# Mutations at the interface of a minibinder and phosphopantetheine adenylyltransferase

A proline followed by three serines marked the binding site on phosphopantetheine adenylyltransferase from an Acidimicrobiaceae bacterium. A 70-residue minibinder was modelled with two helices against this loop and the neighbouring strands and helices. All structures and mutational effects came from computation, and none was measured experimentally.

Target sequence: MVKVLYPGSFDPVHNGHMEICAASSRMFDHVVVAVMRNPQKSSPLFDDEERISMLAEACAHLTNVEVVQFGELVVDLAQRLNVDFIVKGLRSSADFESELQMAQTNKSVSGVETVFLPSSSENSFIASKYIRDITLFGTDCSHLVPDSVAERLREKMPK

Starting binder sequence: SRLTKEQRARVLEKQIAYVAELYEEAKEELERHRRAGDDDGVKAIEEDLRLLEEYLKYLVEEYEQVRREQ

Computed backbone of the complex, before any changes:
């Protein structure tokens, strides 16, 4: 039985994240998607409960996916949950060698391995900051996010 | 991790299949953007292909290493 941890801020969750969740669900026996508590609150678009709710709704069709919140280091969470891998997105060639080296170092220090899952070209450009920014400018980005997120983004758009 | 070498090899096979599928999809998308004359799209997909190629090579090397250790 292979159990994995997919941590992130998910602020908000978008189709790039969902692609990785779906791939993890197919690849592994159990997936814990972990929403990071955000202590920096200068101007968040969504609070912790909203981010968790949107993610849980988006993942509801994935029967082996569980959504949790965390406020500790990812490595400590991974050990506490006894996962076999941390899943991490991989976005650029420029980052690959340093990400791989960090993952090998983390394995040596903590015993926790990392699986990198890139997104498809269709979704690789999507970033939560981009979603937040264009929503605040009043641009509809509902096609880049799950339905649960799209509905809540409309509530945040300027009138 | 407590995975057996056989379980680790199976995970690597799944990762390879996933990344290989993304690579083929990106190649098809690249050709569509080239035909459309979308230079920005072409540049973005070429970067994606570079990443996928590097990662796929790494995964194949890891898989061969696991097999040799059996």
């Amino acid at each position: 039985m292979v159990k994995v941890l997919y941590p992130g801020s998910f602020d908000p969750v978008h189709n790039g994240h969902m692609e990785i969740c779906a791939a993890s669900s197919r690849m592994f026996d159990h997936v814990v998607v972990a929403v990071m508590r955000n202590p920096q609150k200068s101007s968040p678009l969504f609070d912790d409960e909203e981010r968790i709710s949107m993610l849980a709704e988006a993942c509801a069709h994935l029967t082996n996916v569980e959504v949790v919140q965390f406020g500790e280091l990812v490595v400590d969470l991974a050990q506490r949950l006894n996962v076999d891998f941390i899943v991490k997105g991989l976005r650029s060639s420029a980052d690959f060698e340093s990400e791989l080296q960090m993952a090998q170092t983390n394995k040596s220090v903590s015993g926790v391995e990392t699986v990198f899952l890139p997104s498809s070209s269709e979704n690789s450009f999507i970033a939560s900051k981009y979603i937040r920014d264009i929503t605040l400018f009043g641009t509809d980005c509902s096609h880049l996010v799950p339905d649960s997120v799209a509905e809540r983004l409309r509530e945040k758009m300027p009138k | 991790s407590r995975l057996t070498k056989e379980q680790r090899a199976r995970v690597l096979e799944k990762q390879i299949a996933y990344v290989a599928e993304l690579y083929e999809e990106a190649k098809e998308e690249l050709e569509r953007h080239r035909r459309a004359g979308d230079d920005d799209g072409v540049k973005a997909i070429e970067e994606d292909l570079r990443l996928l190629e590097e990662y796929l090579k790494y995964l194949v090397e890891e898989y061969e290493q696991v097999r040799r250790e059996q």

Each trial compared one binder mutation with the baseline, the best design up to that point.

## The N-terminal loop and helix 2

Trial 1 introduced Arg2His in the binder's N-terminal loop, where the arginine hydrogen-bonded to target Asn82. In short, binding was predicted not to change, and the baseline stood. The histidine made no lasting contact with the target, which suggested that the original bond contributed little.

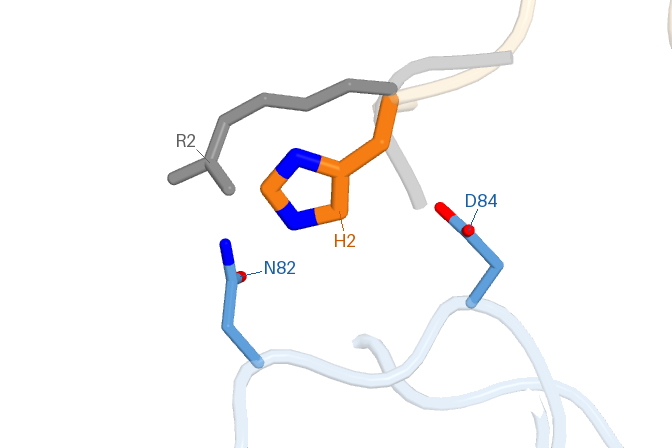
Arg2His is shown near target Asn82 and Asp84, with the old side chain in gray, the new one in orange and target residues in blue. The close-ups each come from a single predicted structure, whose polar contacts are dashed; the text counts only contacts that most of the models share.

Trial 2 made Asp48Lys in helix 2, replacing an aspartate that hydrogen-bonded to target Ser121. Placed in the baseline, the mutation appeared favorable to predicted binding, and it was carried forward. The lysine bonded instead to the backbone of target Ser119, while binder Tyr18 gained packing against target Pro118. The longer side chain may have been better able to reach the loop backbone and donate a hydrogen bond.

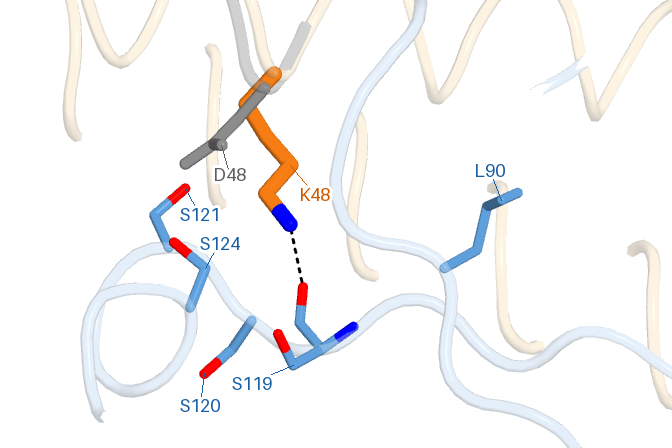
Asp48Lys is shown with target Leu90, Ser119, Ser120, Ser121 and Ser124.

Trial 3 tested Leu51Ala in helix 2, where the leucine lay against target Leu90, Arg91, Ser92, Ser93 and Phe96. The computed binding outcome, compared with the baseline, was a loss, so leucine stayed. Alanine reached only Ser93 of that group. The smaller side chain probably left the patch underfilled, and new contacts elsewhere, including hydrogen bonds from binder Glu29 and Lys48 to target Ser121, did not compensate.

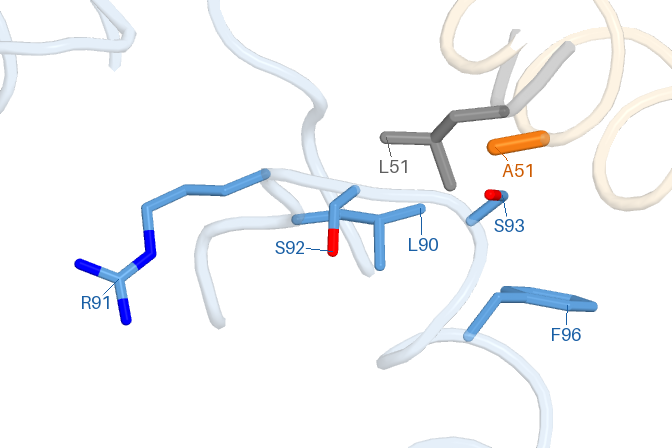
Leu51Ala is shown with target Leu90, Arg91, Ser92, Ser93 and Phe96.

In trial 4, Tyr58Val replaced a helix 2 ring that rested on target Phe96 and Leu100. The variant was expected to bind about as well as the baseline and was not adopted. Valine kept the Phe96 contact but lost Leu100, suggesting that a smaller hydrophobic group sufficed here.

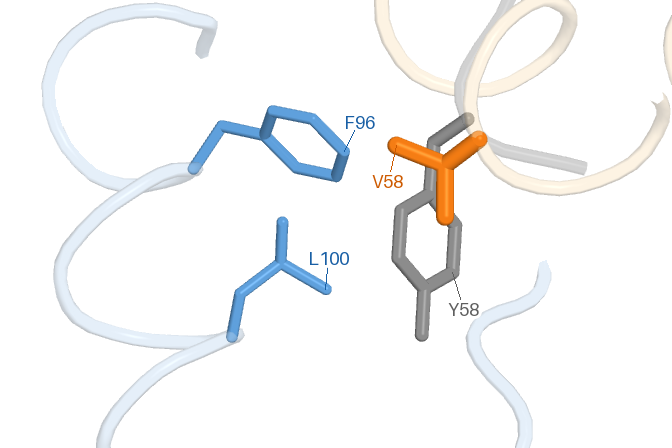
Tyr58Val is shown beside target Phe96 and Leu100.

Trial 5 introduced Arg50Gln at a helix 2 position that only grazed target Ser93. The mutation was predicted to be neutral for binding, and the baseline was retained. Glutamine made equally marginal contact, consistent with a position at the rim of the interface.

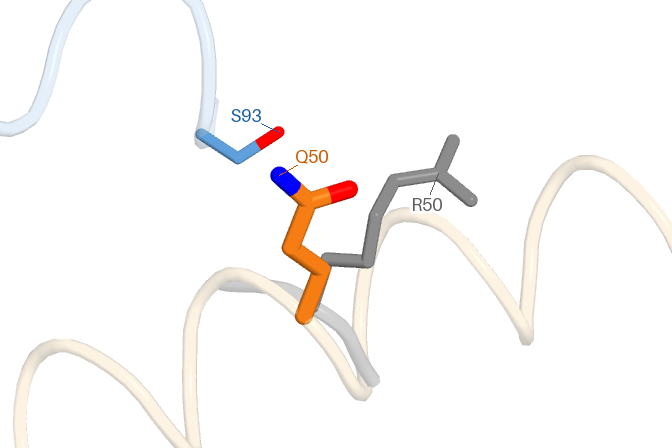
Arg50Gln is shown near target Ser93.

## Helix 1 and the rim of helix 2

Trial 6 made Gln15Val in helix 1, where the glutamine packed against target Val115. After this mutation, the binder was predicted to bind far more tightly, and the variant became the baseline. Valine touched the same target residue. Binder Val11 gained contact with target Val2, while binder Val19 and Leu51 lost their packing on target Pro118 and Ser93, respectively. These shifts did not explain the size of the gain. Plausibly, a compact nonpolar side chain suited the hydrophobic strand and avoided the cost of burying a polar amide.

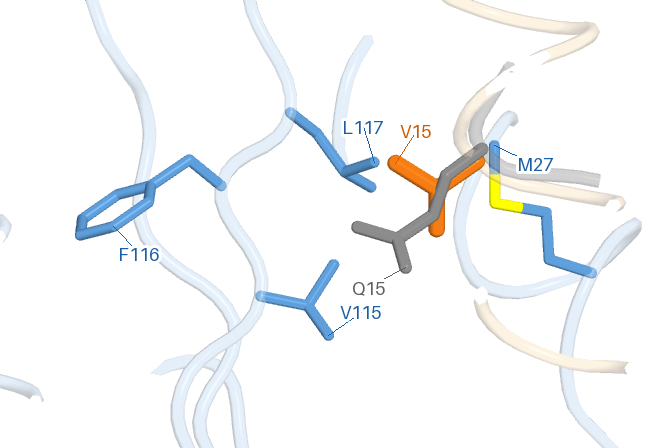
Gln15Val is shown with target Met27, Val115, Phe116 and Leu117.

Trial 7 tested Glu47Gln in helix 2, where the glutamate scarcely reached target Ser93. The prediction, in brief, was no change in binding, and glutamate remained. Glutamine was just as peripheral, so the negative charge seemed unimportant.

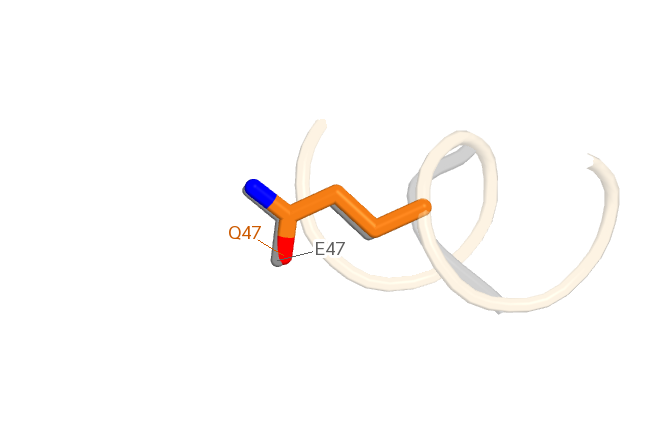
Glu47Gln is shown with no target residue close enough to be drawn.

In trial 8, Lys14His replaced a helix 1 lysine that lay against target Met27 and hydrogen-bonded to its backbone. In the baseline, this mutation seemed unfavorable to modelled binding, and it was dropped. Histidine preserved the packing but not the bond, probably because its shorter, stiffer side chain could not place a donor near the backbone carbonyl.

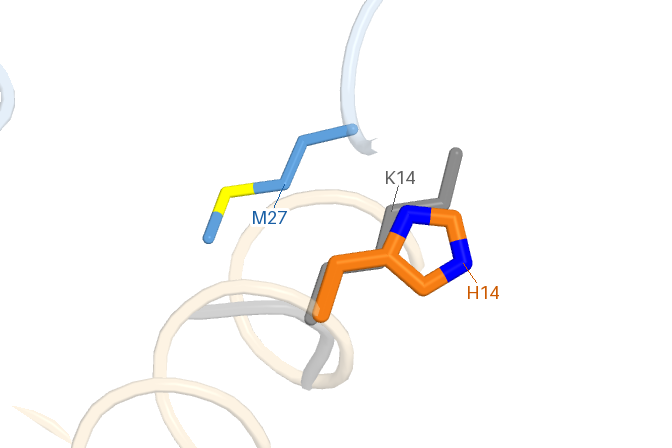
Lys14His is shown beside target Met27.

Trial 9 introduced Glu47Gly, removing the helix 2 side chain that brushed target Ser93. Against the baseline, the predicted binding outcome was a wash, and the mutation was not kept. Glycine remained at the margin, while binder Leu51 regained packing on target Ser93. As with glutamine, the result implied that the interface depended little on this side chain.

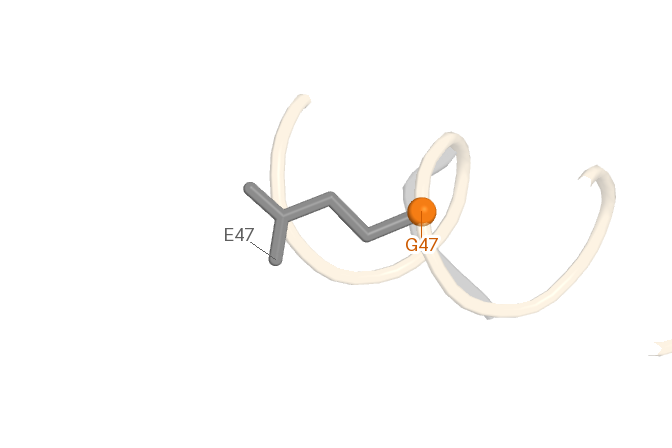
Glu47Gly is shown without target residues, none being near enough to draw.

Trial 10 made Tyr18Ala in helix 1. The tyrosine contacted target Ala23, Met27, Leu117 and Pro118 and hydrogen-bonded to the proline's backbone. The variant was predicted to bind far less avidly than the baseline and was rejected. Alanine only skimmed target Met27 and Pro118. Binder Leu22 also lost contact with target Ser119 and Ser120, and binder Lys48 lost its backbone bond. Among other shifts, binder Glu62 formed a salt bridge with target Lys107 but approached the like-charged target Glu113. The tyrosine thus appeared both to fill a hydrophobic patch and to hold the binder against the serine loop.

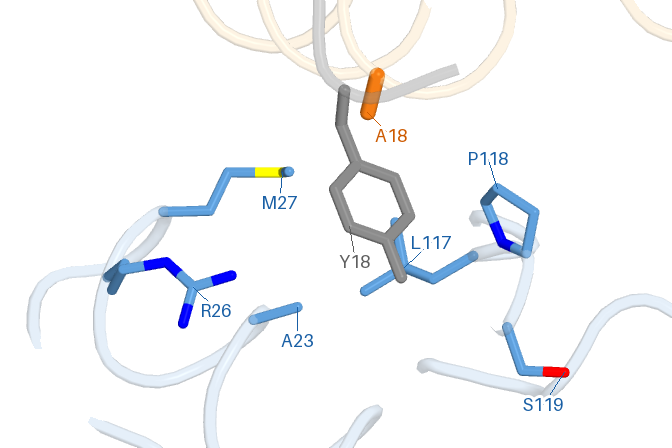
Tyr18Ala is shown with target Ala23, Arg26, Met27, Leu117, Pro118 and Ser119.

## Around the target's serine loop

Trial 11 tested Leu22His in helix 1, where the leucine lay along target Pro118, Ser119 and Ser120. Relative to the baseline, the mutation was computed to be neutral for binding, and leucine was retained. Histidine kept the first two contacts. Binder Tyr55 lost packing on target Leu90 and Pro118, perhaps offset by new contacts from binder Val19 to target Pro118 and from binder Glu47 and Leu51 to target Ser93.

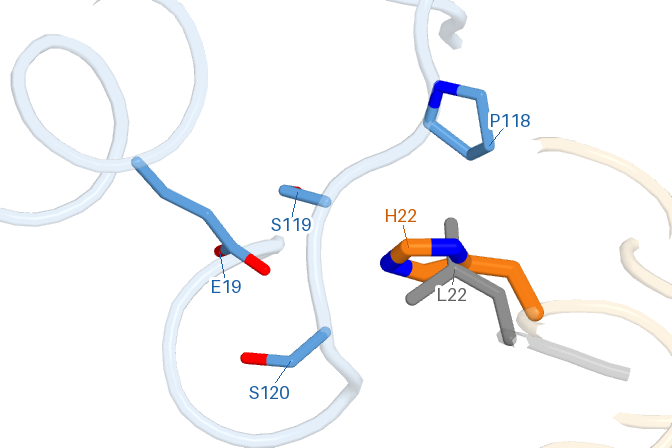
Leu22His is shown with target Glu19, Pro118, Ser119 and Ser120.

In trial 12, Lys48Tyr replaced the helix 2 lysine that bonded to the backbone of target Ser119. After the mutation, the binder was expected to bind more tightly, and tyrosine entered the baseline. It hydrogen-bonded to the backbones of target Ser119 and Ser121 and packed against target Ser120, Ser121 and Ser124. The progression from aspartate through lysine to tyrosine suggested that reach, backbone bonding and surface coverage mattered more than positive charge.

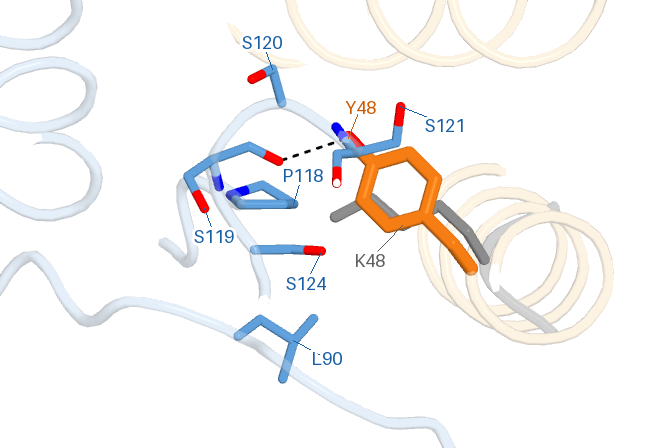
Lys48Tyr is shown with target Leu90, Pro118, Ser119, Ser120, Ser121 and Ser124.

## Contacts near target Ser93, Ser121 and Asn82

Trial 13 introduced Arg50Met in helix 2, where the arginine made only glancing contact with target Ser93. Put briefly, no change in binding was predicted, and the baseline stood. Methionine hardly engaged the serine either, so its hydrophobic side chain probably had little target surface to cover.

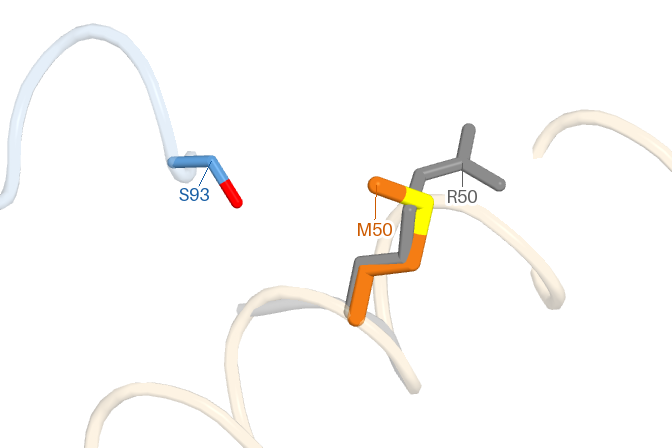
Arg50Met is shown near target Ser93.

Trial 14 made Glu29Asp in helix 1, shortening a side chain that hydrogen-bonded to target Ser121. Within the baseline, the mutation appeared inconsequential for predicted binding and was not carried forward. Aspartate bonded to the same serine, indicating that either length could serve.

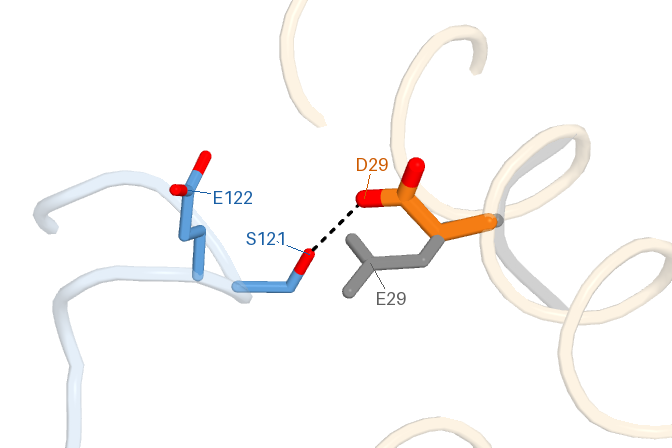
Glu29Asp is shown with target Ser121 and Glu122.

Trial 15 repeated Arg2His in the N-terminal loop, where the arginine now both packed against and hydrogen-bonded to target Asn82. Predicted binding came out level with the baseline, which was kept. Histidine lost both interactions and only grazed target Asp84, again suggesting that the Asn82 contact was dispensable.

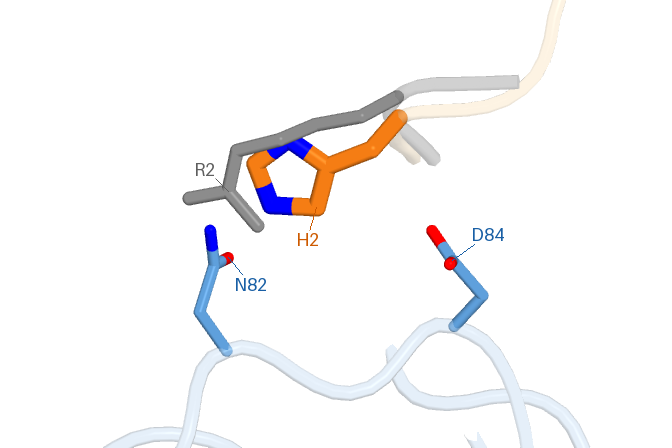
Arg2His is shown beside target Asn82 and Asp84.

Trial 16 tested Glu54Leu in helix 2, where the glutamate rested on target Phe96. The variant was predicted to bind about as well as the baseline and was not adopted. Leucine contacted target Ser93 and Phe96, and binder Leu51 regained packing on that serine. The contacts did not explain why this extra packing brought no clear benefit.

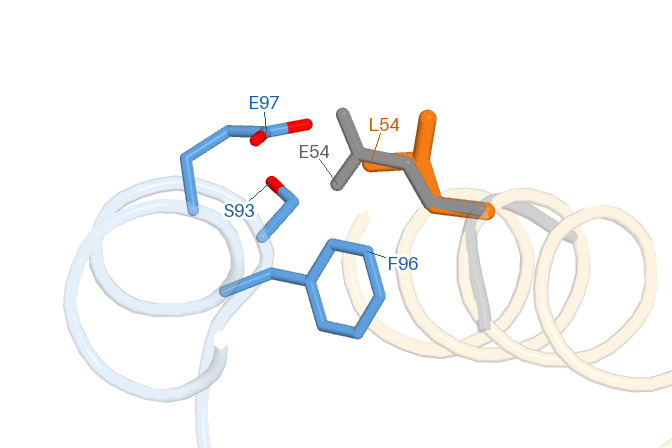
Glu54Leu is shown with target Ser93, Phe96 and Glu97.

In trial 17, Arg2Asn replaced the loop arginine that lay against and bonded to target Asn82. The mutation was expected to be neutral for binding relative to the baseline, so arginine stayed. Asparagine made only faint contact with target Asp84, supporting the inference from histidine that this position contributed little.

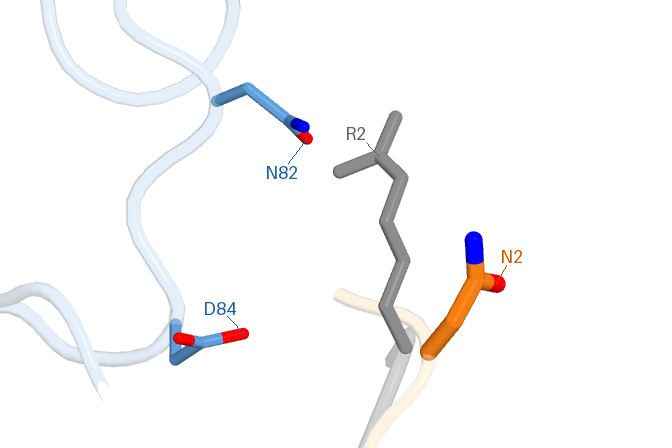
Arg2Asn is shown near target Asn82 and Asp84.

## The interface as a whole

The best design was Gln15Val + Asp48Tyr. It was predicted to bind far better than the starting binder, and its interface was modelled with confidence.

Final binder sequence: SRLTKEQRARVLEKVIAYVAELYEEAKEELERHRRAGDDDGVKAIEEYLRLLEEYLKYLVEEYEQVRREQ

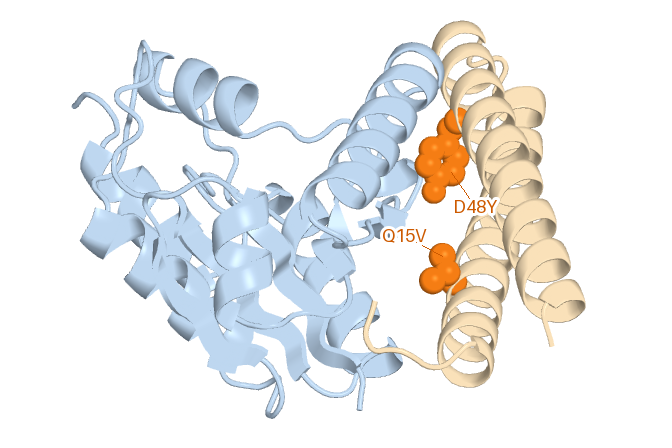
The final complex is shown with the target in pale blue, the binder in pale orange and the side chains that differ from the start as orange spheres.

The predictions favored hydrophobic packing combined with hydrogen bonds to the target backbone. On binder helix 1, this meant a compact nonpolar residue at position 15 against target Val115, a tyrosine at 18 spanning target Met27 and Pro118, and a long donor such as lysine at 14 reaching the Met27 backbone. On helix 2, it meant a large hydrogen-bonding aromatic at 48 along the target's serine loop and a leucine-sized group at 51 against target Leu90 and Phe96. Binder Leu3, Val11, Leu52 and Tyr55 supplied further packing, and binder Arg8 formed a salt bridge with target Glu113, but none of these was mutated.

Binder positions 2, 22, 29, 47, 50, 54 and 58 tolerated the substitutions tried without a clear predicted gain. The changes to avoid, according to the predictions, were losing the backbone bond from binder position 14 and trimming the side chain to alanine at position 51 or, above all, at position 18.